# Mutating a nanobody against archaeal ribosomal protein uL24

Target, large ribosomal subunit protein uL24: MVTSSQPRKQRKYRYNAPLHIKSKFMTANLSEDLKKKYSKRSARVIVGDVVKIMRGDHAGTEGKVREVDVKREHVTVEGVSVAKADGKEEARPIHPSNLMITKLNLEDEKRVASLERK

Starting nanobody (VHH): EVQLVESGGGLVQTGGSLRLSCTASGSISNFEVMGWYRQVPGTQYELVAGIDDDGDTGYEDSVKGRFTISRDNAKNTLYLQMNSLKPEDTGMYYCAGVDSYTLARSWGQGTQVTVSS

The predicted pose of the binder on its target:
């Protein structure tokens, strides 16, 4: 019987199933200009996108996305950090729903094709 | 914009069950993904369960085996069957969806689930 009892694959599949689902929720609104250009309201956020923070302590700040953490559903933005007690700065994690993309990173041709589809 | 309205929350004892419903004002077949988020007091929102347009599901580890997400496209309704409830499941539960074409996110207003010990 080949019901595969390879615990690592089974644990990885069950453990990682939320990541493939979570990644589909990692979207942020597009600016009005970008909405008009691509006829879309939102896009999946990737490293290198320029975003404006729309809510919270850093509202109004604009910067480039540095990291996308799908597991925790957070991104970090250049220039957006908080000081720790030891004097080191820690990047502030921000949920994509609090962001607006103002400039898209178009280096990936697959992303460009997806944005221009339809 | 599609509106999402949650229902089915309430007070239940540990070990009990609840079934949450999320009814959409438009067709849920247009969502590439739908899911249930919860906010437990003192924490950030977390995705508890999700289902995509292919029917693939995903669950947070703390609810696996106890919660089941499903959707009924004919009724434009998303469900979360919650069994074997624990006090730590207490929180506000939100339905969410991402449109497959526009990628716009929709959120419901939330429904409270309270699990007493």
């Amino acid at each position: 019987m080949v019901t595969s009892s390879q615990p690592r694959k089974q644990r990885k599949y069950r453990y990682n199933a939320p990541l493939h689902i979570k990644s589909k929720f990692m979207t942020a609104n597009l600016s009005e200009d970008l909405k008009k250009k691509y006829s879309k309201r939102s896009a999946r956020v990737i490293v290198g996108d320029v975003v404006k923070i729309m809510r919270g302590d850093h509202a109004g700040t604009e910067g480039k996305v540095r990291e996308v953490d799908v597991k925790r559903e957070h991104v970090t933005v250049e220039g957006v950090s908080v000081a720790k007690a030891d004097g080191k700065e820690e990047a502030r994690p921000i949920h994509p729903s609090n962001l607006m993309i103002t400039k898209l990173n178009l280096e990936d041709e697959k992303r460009v094709a997806s944005l221009e589809r339809k | 914009e599609v509106q999402l309205v949650e229902s089915g929350g309430g007070l239940v004892q540990t070990g009990g069950s609840l079934r949450l419903s999320c009814t959409a004002s438009g067709s849920i077949s247009n969502f590439e993904v739908m899911g249930w988020y919860r906010q437990v007091p003192g924490t950030q929102y977390e995705l508890v369960a999700g289902i995509d347009d292919d029917g693939d599901t995903g669950y947070e580890d703390s609810v696996k085996g106890r919660f089941t997400i499903s959707r009924d496209n004919a009724k434009n309704t998303l469900y979360l069957q919650m069994n074997s409830l624990k006090p730590e499941d207490t929180g506000m539960y939100y339905c969410a969806g991402v449109d497959s074409y526009t990628l716009a996110r929709s959120w419901g207003q939330g429904t409270q689930v309270t699990v007493s010990s």

Residues are numbered sequentially along each chain, without an antibody numbering scheme. The structures and outcomes here all come from computed predictions of the interface, not from measurements.

## The site

The target presents a helical patch carrying H20, I21, K22, K24 and F25, beside a stretch from K40 to R44. The nanobody surrounds target F25 with V33, Y37, L47, V98 and R105, while its CDR3 residues 101–103 hydrogen-bond through the backbone to target K40 and S42. Binder E1, E32, D52 and E60 form salt bridges with target R41, R44, K24 and K22, respectively. Each variant is built on the best design so far and compared with it.

## N30→D + V33→A

This CDR1 pair is predicted to leave binding about unchanged. Position 30 makes no lasting contact either way, and alanine at 33 still rests against target K24 and F25, suggesting that a smaller group suffices. Binder L103 loses its backbone hydrogen bond to target S42. The starting design stays.

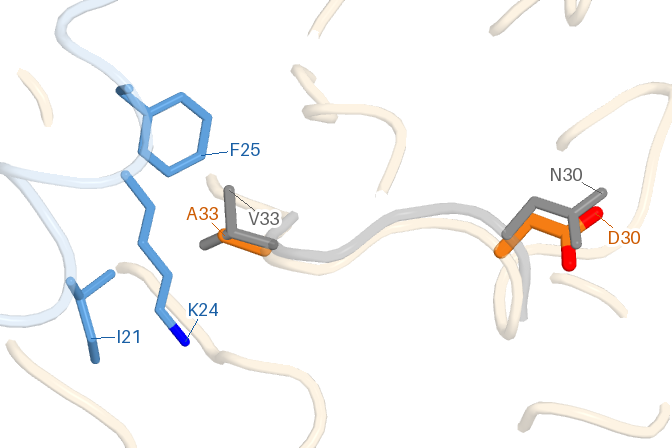
N30→D + V33→A with target I21, K24 and F25, showing old side chains in gray, new ones in orange and target residues in blue. Here and below, any dashes link polar atoms that lie close in one sampled model; only those that persist from model to model count as bonds in the text.

## G35→Q + R105→E

These mutations are predicted to diminish binding sharply, leaving no reliable pose. G35 in CDR1 only grazes target F25, and glutamine may not fit there. R105 in CDR3 lies against F25 and hydrogen-bonds to its backbone, a donor role that glutamate cannot fill.

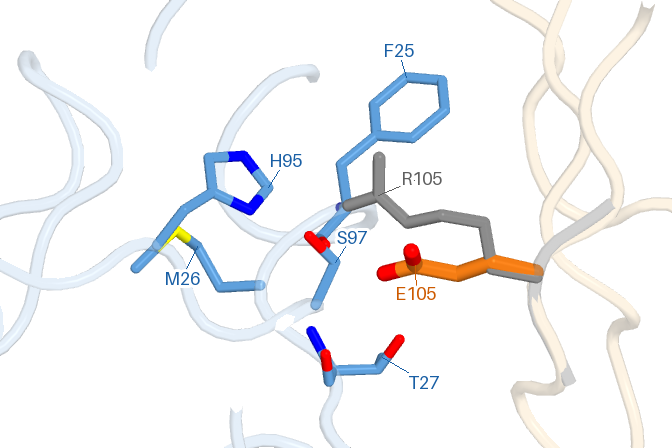
R105→E, overlaid on the earlier pose, with target F25, T27 and H95.

## V98→L + R105→N

Changing these CDR3 residues is predicted to diminish binding, and the model cannot place the nanobody with confidence. Both originals contact target F25. Leucine may crowd the ring, or asparagine may fall short of the backbone that arginine reaches.

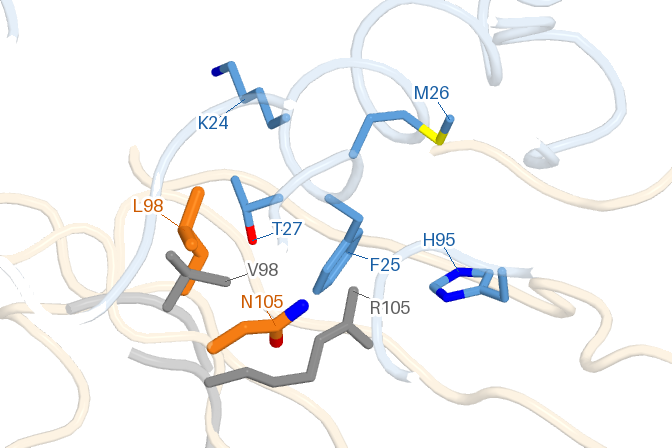
V98→L + R105→N with target K24, F25 and T27.

## Y59→E + L103→I

Predicted binding holds level, so neither mutation is kept. Position 59 in CDR2 remains at the fringe of target P18. Isoleucine at 103 loses the backbone bond to target S42 but keeps the packing on S42 and A43 and adds T27. Binder L47 and A96 gain packing on target I21 and F25, respectively, perhaps offsetting the lost bond.

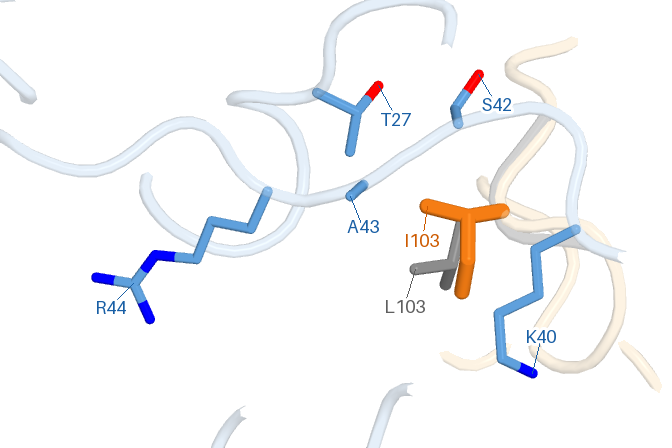
L103→I with target T27, S42 and A43.

## D53→N + T102→L

This variant is predicted to diminish binding and has no dependable pose. D53 in CDR2 sits just within reach of target K24, so asparagine removes a potentially helpful charge. T102 lies against target R41 and pairs backbones with S42, an arrangement that bulkier leucine may disturb.

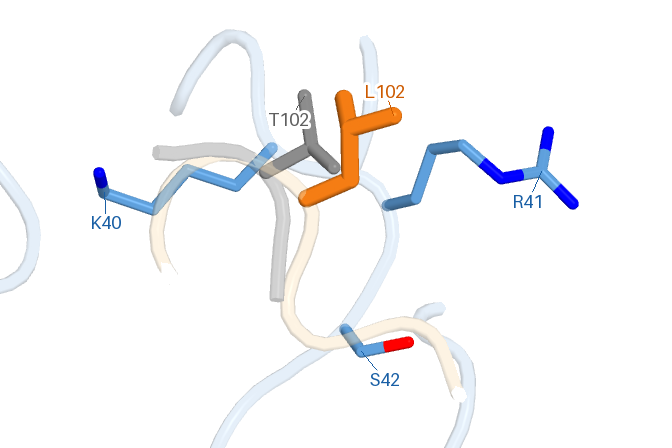
T102→L, overlaid on the earlier pose, with target K40, R41 and S42.

## Y101→E + L103→T

Together these are predicted to diminish binding, with the pose left uncertain. Y101 makes a backbone hydrogen bond to target K40, and L103 covers target S42 and A43. Smaller, more polar side chains may support this part of CDR3 less well.

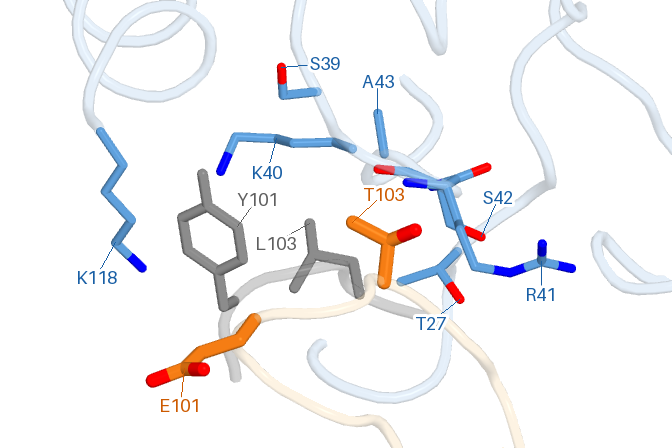
Y101→E + L103→T, overlaid on the earlier pose, with target K40, S42 and A43.

## L103→S + R105→M

The pair is predicted to diminish binding. Serine still contacts target S42 but gives up the backbone bond and the packing on A43. Methionine stays against target F25 but cannot donate arginine's hydrogen bond. Binder D52 also loses its bond to target H20, so several losses may contribute.

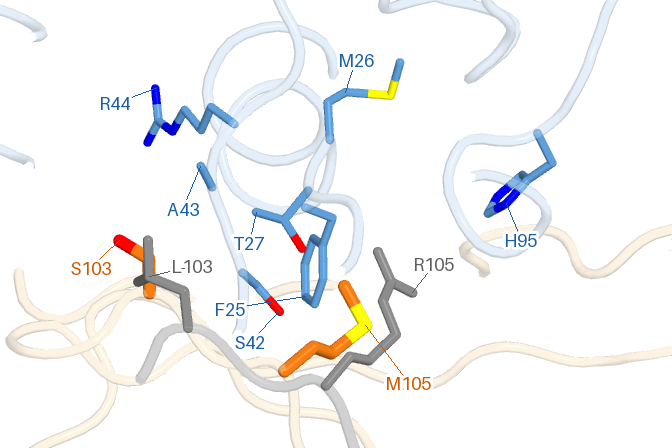
L103→S + R105→M with target F25, S42 and A43.

## T57→I + A104→G

This combination is predicted to boost binding and becomes the best design so far. In CDR2, T57 skims target A17 and I21, whereas isoleucine skims only A17. In CDR3, glycine trades alanine's packing on target R41 for marginal contact with R41 and S42. The contacts do not explain the gain, though glycine may let the loop settle more comfortably.

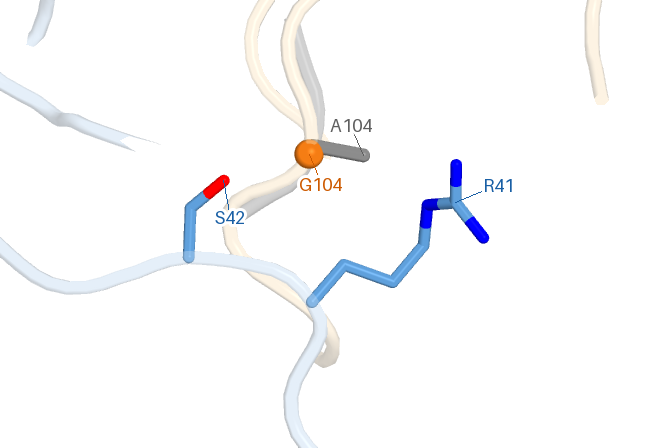
A104→G with target R41 and S42.

## D52→T + D56→I

Replacing both CDR2 aspartates is predicted to boost binding, and both mutations carry forward. D52 hydrogen-bonds to target H20, contacts I21 and forms a salt bridge with K24, whereas threonine simply packs against K24. Isoleucine at 56 turns a glancing contact with H20 into close packing.

Nearby, binder L47 shifts from target F25 to I21, binder A96 gains contact with F25, and binder D53 loses a salt bridge to K24. Nonpolar packing may be worth more here than charged groups, which must shed water to reach their partners.

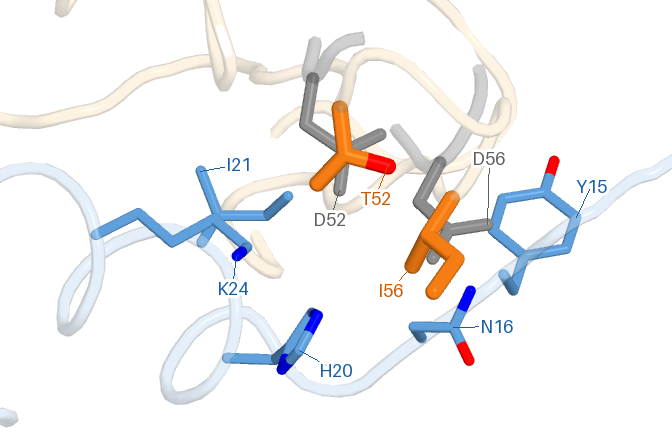
D52→T + D56→I with target H20, I21 and K24.

## G35→R + T102→R

Two new arginines are predicted to diminish binding severely, and no convincing pose emerges. One replaces a glycine at the edge of target F25, where space is probably scarce. The other replaces the threonine that pairs backbones with target R41 and S42, bringing bulk and positive charge to an already basic stretch.

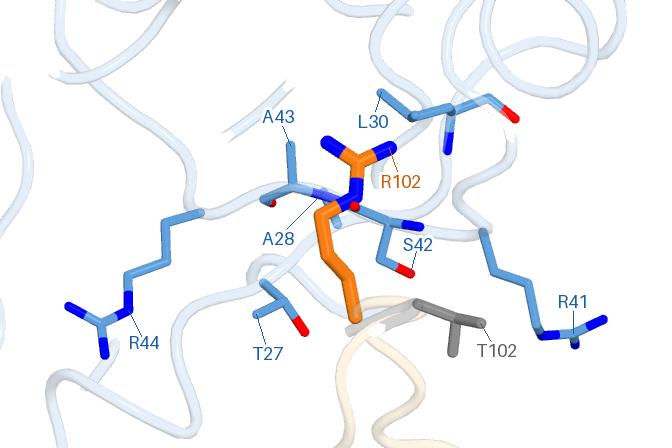
T102→R, overlaid on the earlier pose, with target R41, S42 and R44.

## Y101→N + L103→Q

These amide substitutions are predicted to diminish binding. Asparagine keeps the backbone bond to target K40 but loses tyrosine's packing on target K118. Glutamine, like leucine, lies against target S42. With the backbone bond intact, the loss of aromatic and hydrophobic surface is a plausible cause.

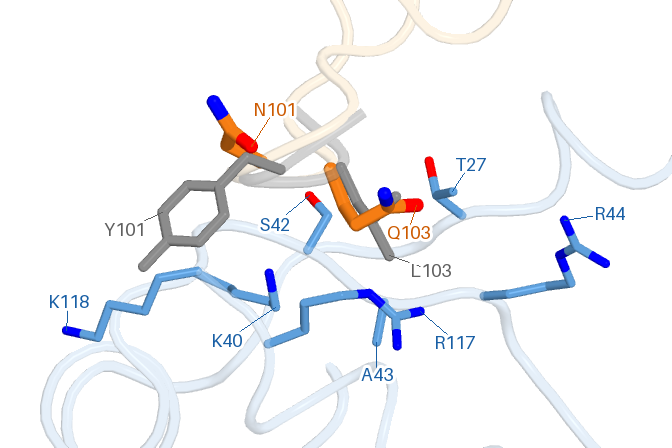
Y101→N + L103→Q with target K40, S42 and K118.

## G58→D + G104→P

Replacing these glycines is predicted to diminish binding greatly, without a trustworthy pose. G58 in CDR2 brushes target I21, an unpromising neighbor for a carboxylate. G104 borders target R41 and S42, where proline's ring would restrict the CDR3 backbone. Either could be responsible.

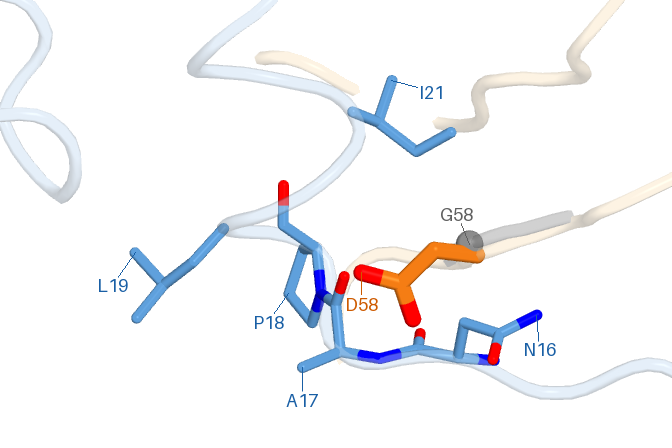
G58→D, overlaid on the earlier pose, with target A17, P18 and I21.

## I57→L + T102→I

This variant is predicted to diminish binding markedly. Leucine reaches target Y13, whereas I57 has no stable contact. Isoleucine at 102, however, loses the backbone bonds to target R41 and S42 and only grazes R41. Binder Y101 and L103 let go of target K40 and S42.

Binder S100 now pairs with the R41 backbone, which suggests that CDR3 has slipped. New packing of binder V98 on target T27 and binder L47 on target F25 apparently fails to compensate.

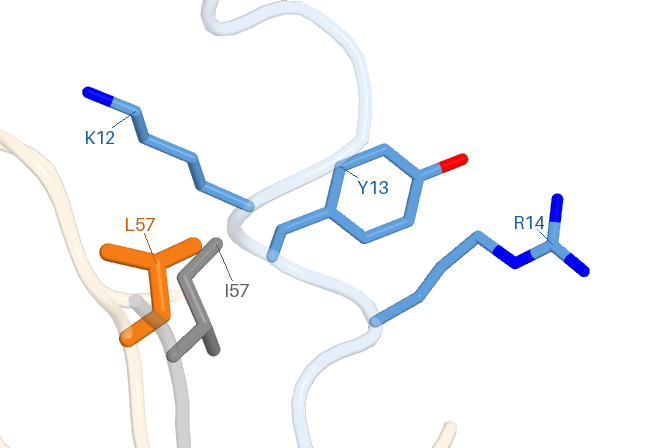
I57→L with target K12, Y13 and R14.

## I56→T + L103→D

A large drop in binding is predicted for this pair. Threonine exchanges packing on target H20 for a hydrogen bond to target Y13. Aspartate still meets target S42, but binder T102 loses its packing on target R41. Both mutations remove hydrophobic surface, which the new bond seems unable to replace.

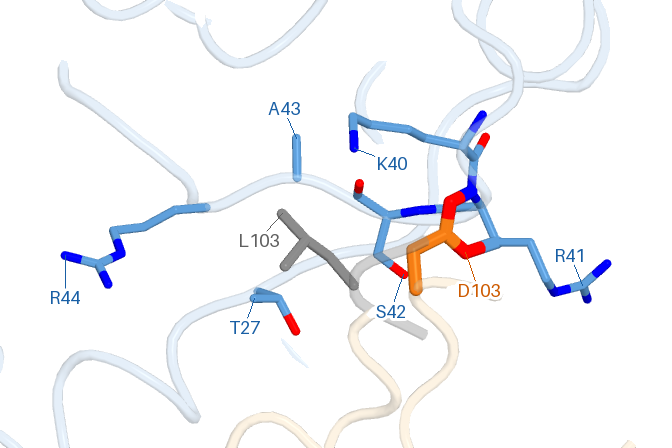
L103→D with target R41, S42 and A43.

## I51→T + G97→A

These mutations are predicted to boost binding and are carried forward. Position 51 in CDR2 remains only marginally in contact with target I21, as does position 97 in CDR3 with target F25. The contacts offer no explanation, although an effect on the nanobody's own loop structure is possible.

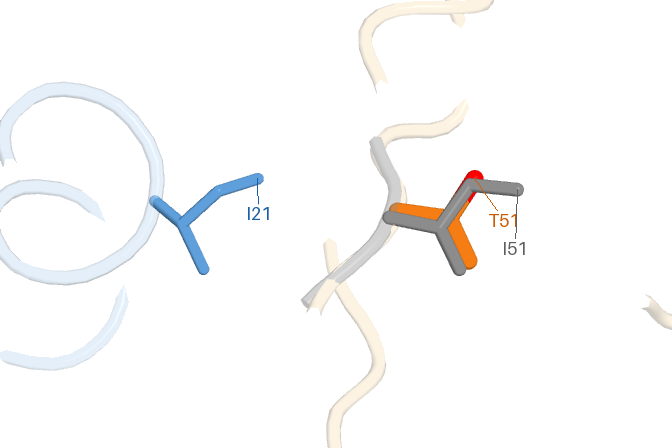
I51→T with target I21.

## A97→G + V98→P

This pair is predicted to diminish binding. Position 97 still skims target F25, but proline loses valine's packing on the ring. Binder V33 also leaves target I21, and binder Y101 and T102 lose backbone bonds to target K40 and R41. A change at the base of CDR3 may thus spread along the loop.

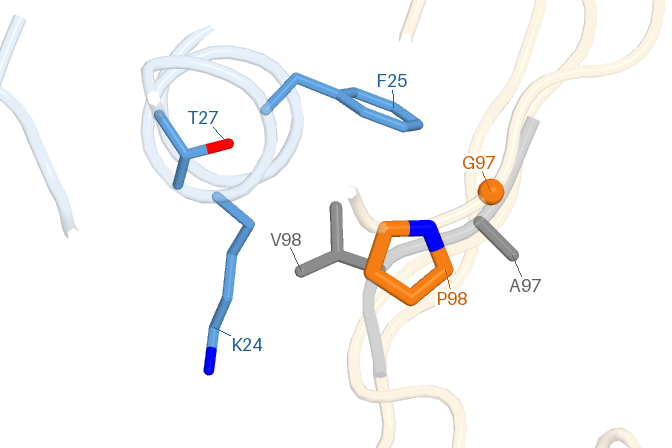
A97→G + V98→P with target K24, F25 and T27.

## T52→E + T102→K

The two charged residues are predicted to diminish binding substantially, and the pose shifts. Glutamate adds packing on target I21 and a salt bridge to K24, but binder E32 loses its own bridge to K24 and binder V33 leaves I21. Lysine gives up the backbone bonds to target R41 and S42. Binder S100 pairs with R41 instead, and binder Y101 merely packs on target K40, again suggesting a displaced CDR3.

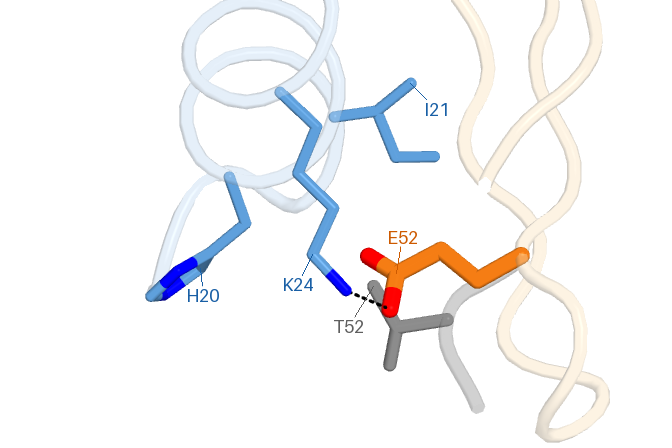
T52→E with target H20, I21 and K24.

## The resulting design

The best design overall carries I51→T + D52→T + D56→I + T57→I + G97→A + A104→G. It is predicted to bind far better than the start, with a confidently modelled interface.

Final nanobody: EVQLVESGGGLVQTGGSLRLSCTASGSISNFEVMGWYRQVPGTQYELVAGTTDDGIIGYEDSVKGRFTISRDNAKNTLYLQMNSLKPEDTGMYYCAAVDSYTLGRSWGQGTQVTVSS

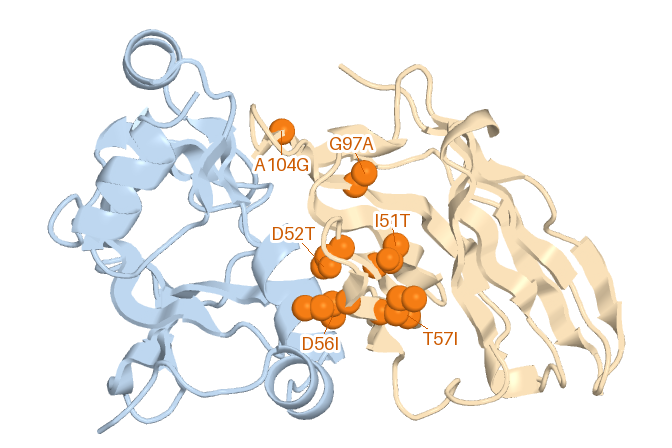
The final complex, with the target in pale blue, the nanobody in pale orange and the changed side chains as orange spheres.

## What this target wants from a binder

The predictions favor a nonpolar cradle for target F25, formed by binder V33, Y37, A96 and V98, with L47 covering target P18, I21 and K22. They favor uncharged packing on target K24 and H20 from binder T52 and I56. Selected polar contacts complete the modelled site: binder E32 to target K24, Y37 to target E73, and the long donor R105 to the backbone of target F25 and T27.

Along target K40–S42, they favor a CDR3 that keeps its backbone pairing, with aromatic Y101, compact T102, a hydrophobic residue at 103 and glycine at 104.

They disfavor large side chains at binder 35, replacements for T102 or R105, polar residues at 103, and proline at 98 or 104. Because the mutations come in pairs, these preferences are inferences, firmest at 102, 103 and 105, where several different variants agree.